Side-Chain Replacements in a Nanobody Against a Neisseria Type VI Secretion Protein

The starting design was a 121-residue nanobody (VHH) with no well-defined placement on its target, a type VI secretion protein from Neisseria, possibly represented here by a single domain. All structures and binding outcomes below come from computation, and none was measured. Residues are numbered sequentially along each chain rather than by an antibody convention.

Target sequence: MEINRLKNKFYLSVFIILLSNSISSYAKSNEIIKNRQLLKNYGIAHCIAKFGEGEWLKKDLGNAKSLYFQAGSYHGDALKHIDRYFGKEMANSKEADSENNPLIFHKCLTIYNSPKYQKFINGLVK

Starting nanobody: QVQLVESGGGSVQAGGSLRLSCAASGVTDEESTLGWFRQAPGKQREFVAAIRGVPNVEYYADSVKGRFTITRDNAKNTMYLQMDSLKPEDTAVYYCNAFDGASPLYLALYWGQGTQVTVSS

Here is the predicted structure of the unmutated complex.
């Protein structure tokens, strides 16, 4: 009788398919995490370069932005979204010290560490 | 092995144009990113432009935006940098590079030997 052998082959086939899907999903998830981190880091480098001062620092941050762009696999429109996001967040930031210094690095870092920014990044890299 | 060979450098008067080429061998992934950096004597090497082949996305340093145009011919595995409205501060050795995604981030970049660009006043 072949019913038990067919049932066992069916279960083995389903198990292999499920295992294969899990391995493929794990590899894709790791790539997404990597690309999210690269785009996220592009964002803070961009924020400091755009709103900060200093020729040497702007060149170094430009090199860092290039590295994150070159290493990643995210859509090019993502960079325009990053620029727009930090433009809005920095315009809304009211932090300054008691002598009205703008604290650009602190503001950029605060945005970088925010859950809102992480959610925004996750929406750009799926 | 990845190999990158720059060409097209030379001397030109300010306001002139040059076109650099980078022939890339060993780079078969059309999604790979190619780029240009430059370095003047005694100066920090700086990013100029980068391009991804598919989709074709371009990224420029602010100092060259609007004057330089990067393009890529995937069929020839060749990247080009059209440099217009050249200024004396553009004088540098220009290096092309390619990113190898299998390597650690800072070791993933392959570099050419460079080509000299000189812009006279």

Variant 1. The nanobody received Gly35 to Ala in CDR1, Arg52 to Lys in CDR2, and Leu105 to Val and Tyr106 to Gly in CDR3. The combination came out behind the starting design in the prediction. Neither molecule docked reliably, so contacts could not explain the difference.

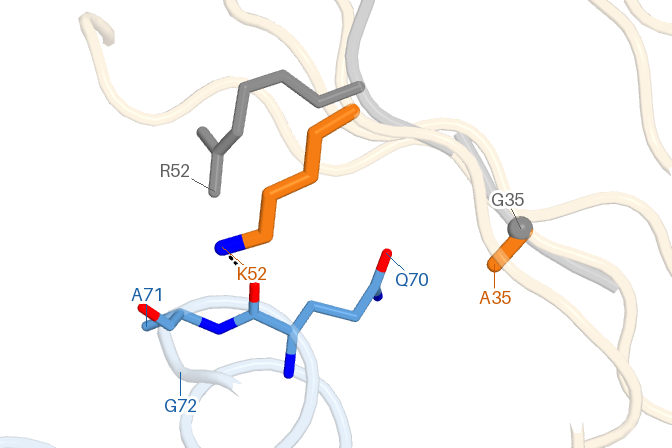
Arg52 to Lys and Gly35 to Ala near target Gln70, Ala71 and Gly72, with the designs superimposed, old side chains gray, new ones orange and target residues blue. Only one of the repeated predictions is pictured each time, with dashes for its possible hydrogen bonds; only those that persist from model to model count as bonds in the text.

Variant 2. Arg52 to Met, Phe99 to Arg, Leu105 to Ile and Tyr106 to Phe were together predicted to be damaging. They moved a positive charge from CDR2 to CDR3, and the placement remained uncertain.

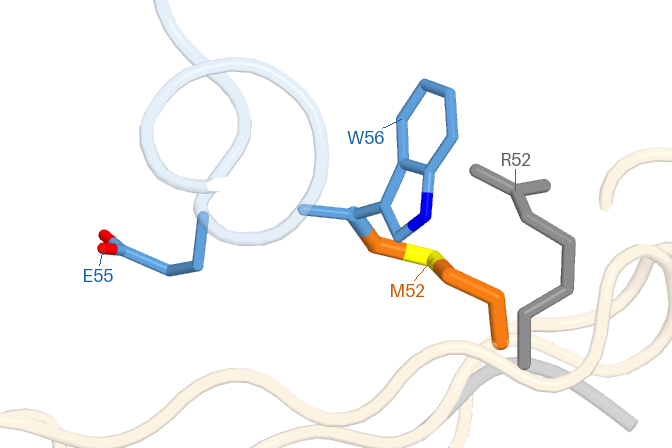
Arg52 to Met in superimposed designs, with target Glu55 and Trp56.

Variant 3. For Arg52 to Tyr with Tyr59 to Ile, the predicted effect was negative. CDR2 lost a charge and exchanged one aromatic site for another, without acquiring dependable contacts.

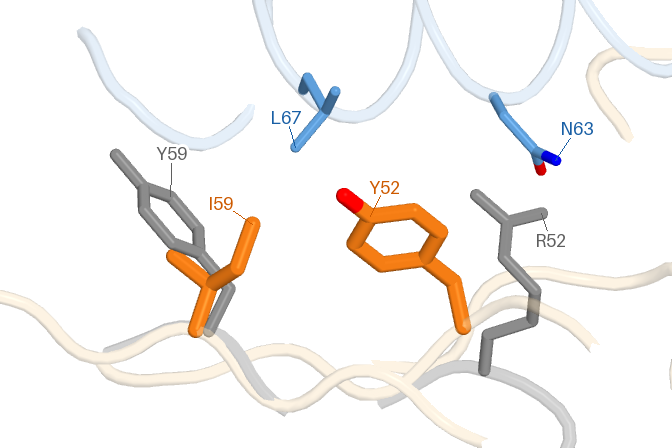
Tyr59 to Ile and Arg52 to Tyr in superimposed designs, with target Asn63 and Leu67.

Variant 4. Leu34 to Val in CDR1 and Tyr59 to Ser in CDR2 came out behind in the prediction. Both shortened a side chain, but no trustworthy interface emerged to show whether either mattered.

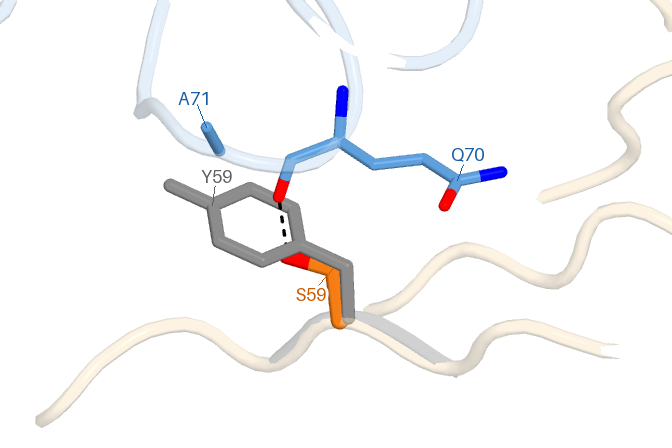
Tyr59 to Ser in superimposed designs, with target Gln70 and Ala71.

Variant 5. Gly35 to Ala, Ile51 to Thr, Asn97 to Thr and Phe99 to Met were jointly predicted to be damaging. The changes spanned all three CDRs and left the docking unresolved.

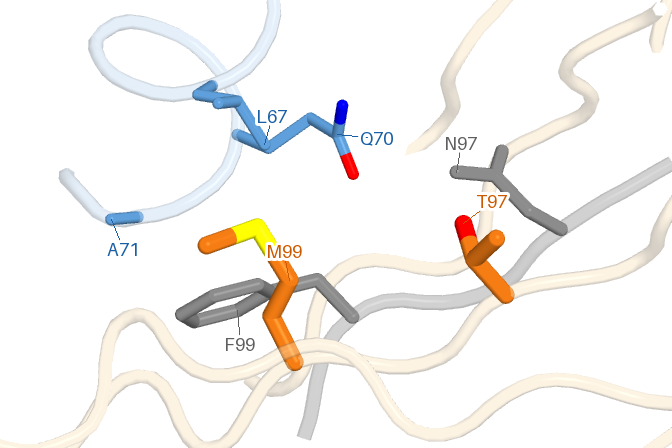
Phe99 to Met and Asn97 to Thr, with target Leu67, Gln70 and Ala71.

Variant 6. Thr33 to Leu, Arg52 to Tyr, Tyr59 to Glu and Leu105 to Met had a negative predicted effect. CDR1 became more hydrophobic and CDR2 more acidic, again without a settled position. The starting sequence remained the best design so far.

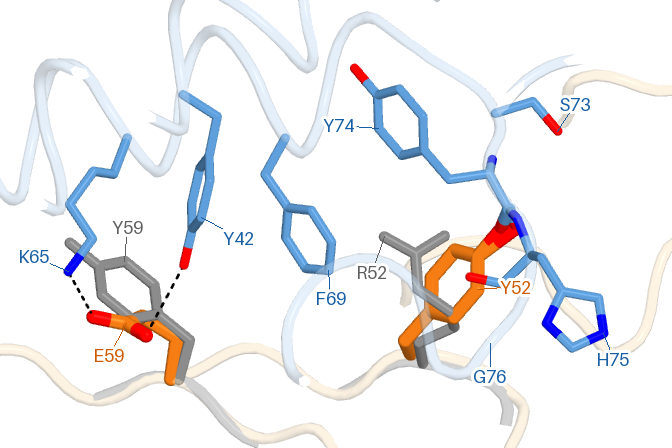
Arg52 to Tyr and Tyr59 to Glu in superimposed designs, with target Tyr42, Lys65, Phe69 and Ser73 through Gly76.

Variant 7. Thr33 to Ser in CDR1 was predicted to be advantageous and was carried forward. The nanobody now took up a defined position, with Ser33 lying against target Gln70 and hydrogen bonding to both its side chain and its backbone. Serine keeps the hydroxyl of threonine but lacks its methyl group, which may have allowed a closer approach to this helical part of the target.

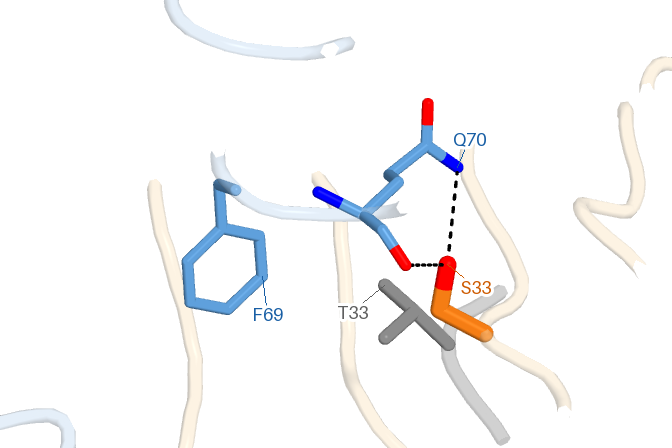
Thr33 to Ser, with target Phe69 and Gln70.

Variant 8. Glu58 to Gly in CDR2 came out behind the Ser33 design in the prediction. The glutamate had only grazed target Phe69, yet the docking became uncertain without it. So faint a contact hardly explained the result; the added flexibility of glycine may have unsettled the loop.

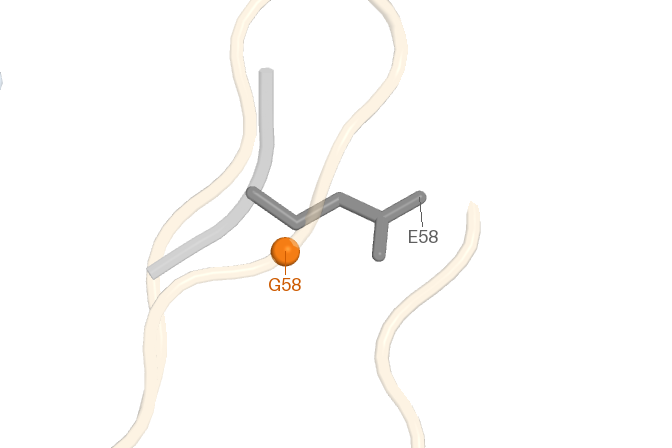
Glu58 to Gly, with no target residue near enough to be drawn.

Variant 9. The predicted effect of Leu107 to Phe in CDR3 was negative. The leucine had made no persistent contact with the target, and with phenylalanine the nanobody could no longer be placed reliably. The contacts offered no reason why.

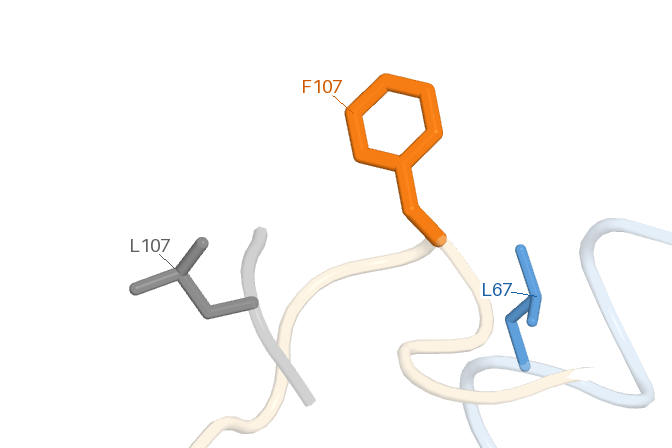
Leu107 to Phe in superimposed designs, with target Leu67.

Variant 10. Arg52 to Glu was predicted to be severely damaging. The arginine had rested against target Phe69, Gly72 and Ser73 and hydrogen bonded to the backbone of Phe69, Gly72 and Tyr74. With glutamate, the defined placement disappeared. Where a helix gives way to a loop, as it does here, backbone carbonyls are often exposed. Arginine can donate hydrogen bonds to them, whereas a shorter, negatively charged carboxylate cannot, which probably accounted for the loss.

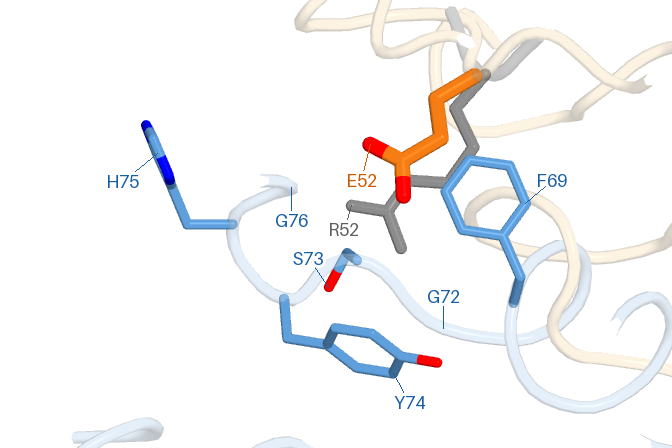
Arg52 to Glu in superimposed designs, with target Phe69 and Gly72 through Gly76.

Variant 11. Val57 to Ser, Gly101 to Gln, Ser103 to Ala and Leu107 to Phe came out ahead in the prediction, and all four were kept. Gly101 had merely brushed target Lys34, while Gln101 hydrogen bonded to the backbone of target Gln70, Ala71 and Gly72. Ser57 touched target Phe69 more lightly than valine had, and positions 103 and 107 made no lasting contact before or after. The glutamine amide was a plausible source of the gain, but it was not tested alone. Phe107, unfavorable by itself in variant 9, was accommodated in this company.

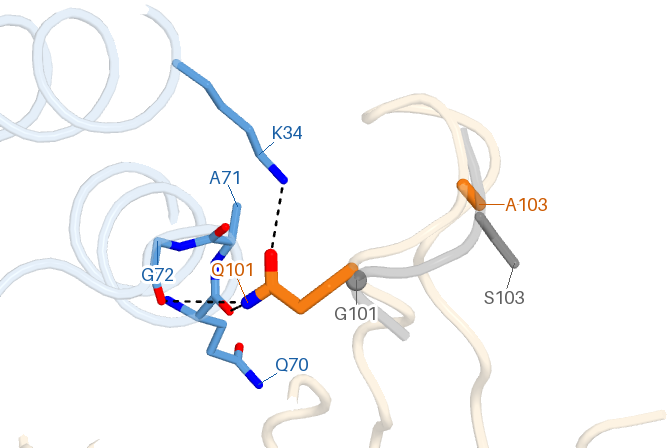
Gly101 to Gln and Ser103 to Ala, with target Lys34, Gln70, Ala71 and Gly72.

Variant 12. Ser33 to Gln had a strongly negative predicted effect. The serine had been nestled against target Gln70 and hydrogen bonded to it, and the glutamine left the complex without a reliable arrangement. Since serine had also outperformed threonine, the likely lesson was that this position had little room, even for a polar side chain.

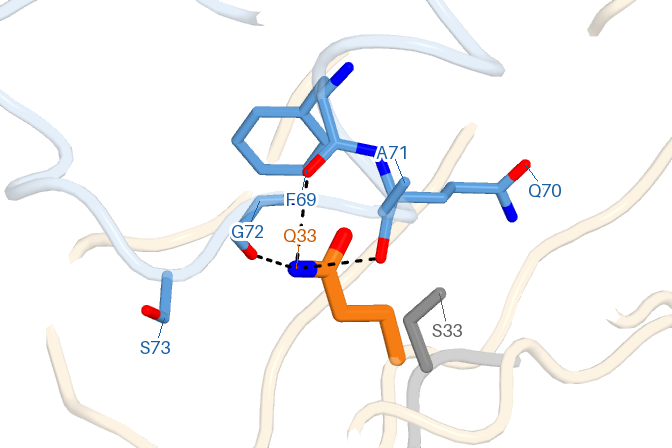
Ser33 to Gln, with target Phe69 through Ser73.

Variant 13. Phe99 to Val in CDR3 was predicted to be advantageous, giving a new best design so far. The phenylalanine had lain against target Gln70 and Ala71, and the valine met Leu67 and Gln70. Elsewhere, nanobody Phe107 gained contact with target Tyr68, and framework Gln44 with target Lys59. Meanwhile the hydrogen bond from Ser33 to target Gln70 was lost, as were those from Gln101 to the backbone of Gln70 and Ala71. The smaller side chain may have let the nanobody reseat itself, with broader packing outweighing those bonds.

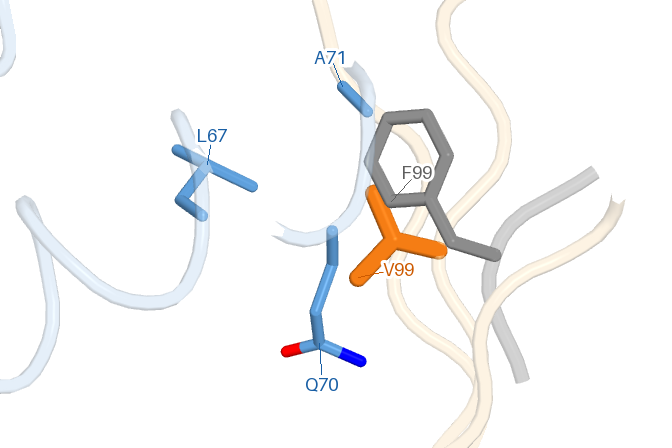
Phe99 to Val, with target Leu67, Gln70 and Ala71.

Variant 14. Arg52 to Gly with Phe107 to Ala came out far behind in the prediction. Arg52 had retained its backbone hydrogen bonds and packing around target Phe69 to Tyr74, and Phe107 had by now settled against target Leu38, Leu67, Tyr68 and Ala71. Truncating both removed a polar anchor and a hydrophobic one, and the docking became unreliable. Their separate shares could not be assigned, although variant 10 had already pointed to the importance of the arginine.

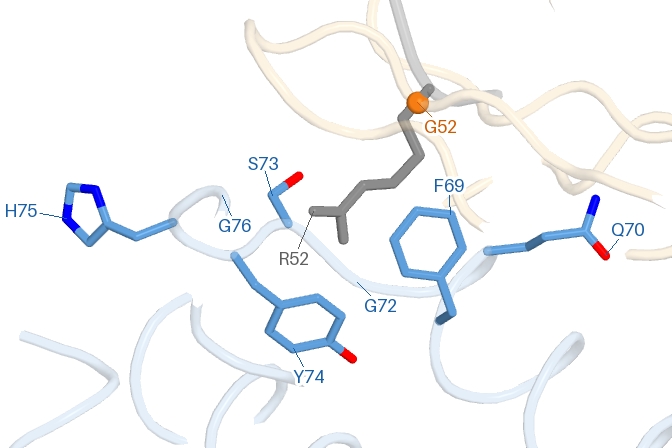
Arg52 to Gly, with target Phe69, Gln70 and Gly72 through Gly76.

Variant 15. For Gly53 to Ile in CDR2 and Pro104 to Phe in CDR3, the predicted effect was positive, and both were retained. Position 53 made no consistent target contact with either residue. The proline had made none either, but Phe104 reached target Ile33, Lys34 and Gln37, where a ring could cover the isoleucine and the aliphatic stems of its polar neighbors. Nanobody Leu105 also gained packing against target Gln37, Pro55 against Tyr74, and Ser57 against Phe69. The ring seemed the more direct contributor, though an effect of Ile53 on loop shape could not be excluded.

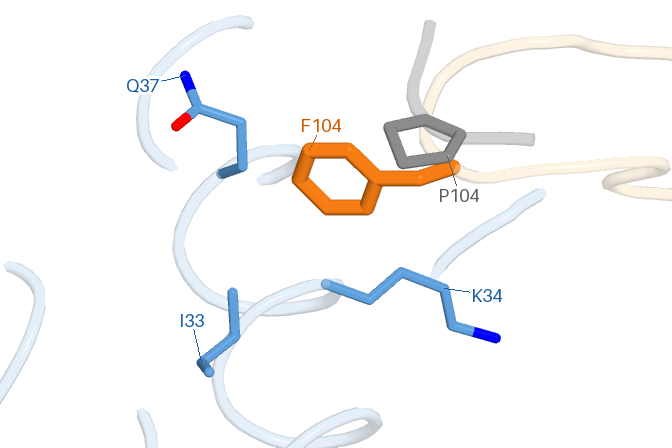
Pro104 to Phe, with target Ile33, Lys34 and Gln37.

Variant 16. Ser32 to Leu with Glu58 to Thr was predicted to be tolerated, with essentially no change, and was not carried forward. Position 32 remained unengaged, and Thr58 skimmed target Phe69 as the glutamate had. Set beside variant 8, this suggested that position 58 did not need a charge, although it might need more than glycine.

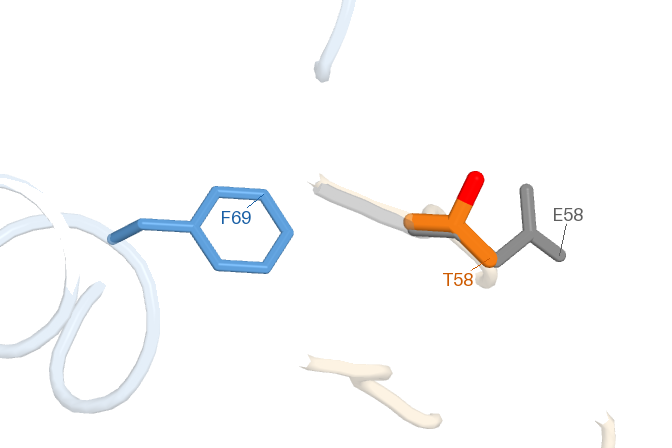
Glu58 to Thr, with target Phe69.

The best design overall was variant 15, which came out far ahead of the start in the prediction and had a confidently modelled interface. It carried Ser33, Ile53, Ser57, Val99, Gln101, Ala103, Phe104 and Phe107 as its replacements.

Final nanobody: QVQLVESGGGSVQAGGSLRLSCAASGVTDEESSLGWFRQAPGKQREFVAAIRIVPNSEYYADSVKGRFTITRDNAKNTMYLQMDSLKPEDTAVYYCNAVDQAAFLYFALYWGQGTQVTVSS

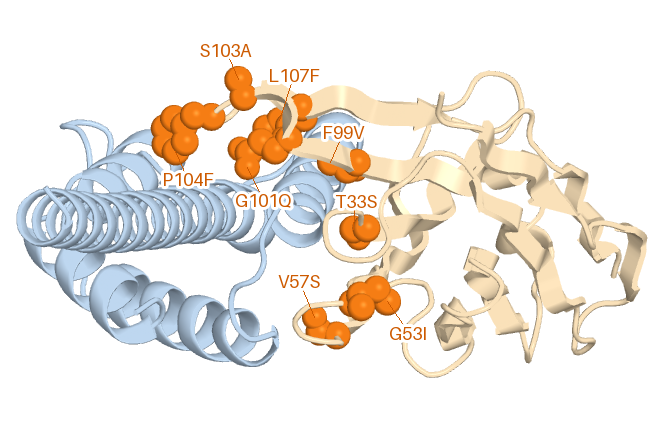
The whole final complex, with the target pale blue, the nanobody pale orange and the side chains that differ from the start as orange spheres.

For this target, the predictions favored a hydrogen bond donor with long reach, Arg52, directed at the backbone of target Phe69, Gly72 and Tyr74. Around target Gln70 they favored compact side chains, Ser33 and Val99, with Asn97 providing a hydrogen bond. In CDR3 the favored design offered large hydrophobic groups: Phe104 and Leu105 covered the target helix from Ile33 to Leu38, and Phe107 met target Leu38, Leu67 and Ala71. Gln101 ended up packed against target Lys34.

Other modelled contacts were never tested in isolation. Nanobody Tyr59 hydrogen bonded to target Tyr42 and lay among Lys65, Ser66, Phe69 and Leu79. In the framework, Gln44 hydrogen bonded to the backbone of target Trp56, Glu46 formed a salt bridge with target Lys59, and the backbones of Arg45 and Phe47 hydrogen bonded to target Asn63.

The predictions argued against an acidic residue at nanobody position 52, extra bulk at 33, glycine at 58, and truncating 52 and 107 together. They also favored judging each replacement in context, since Phe107 was unfavorable on its own before becoming part of the final interface.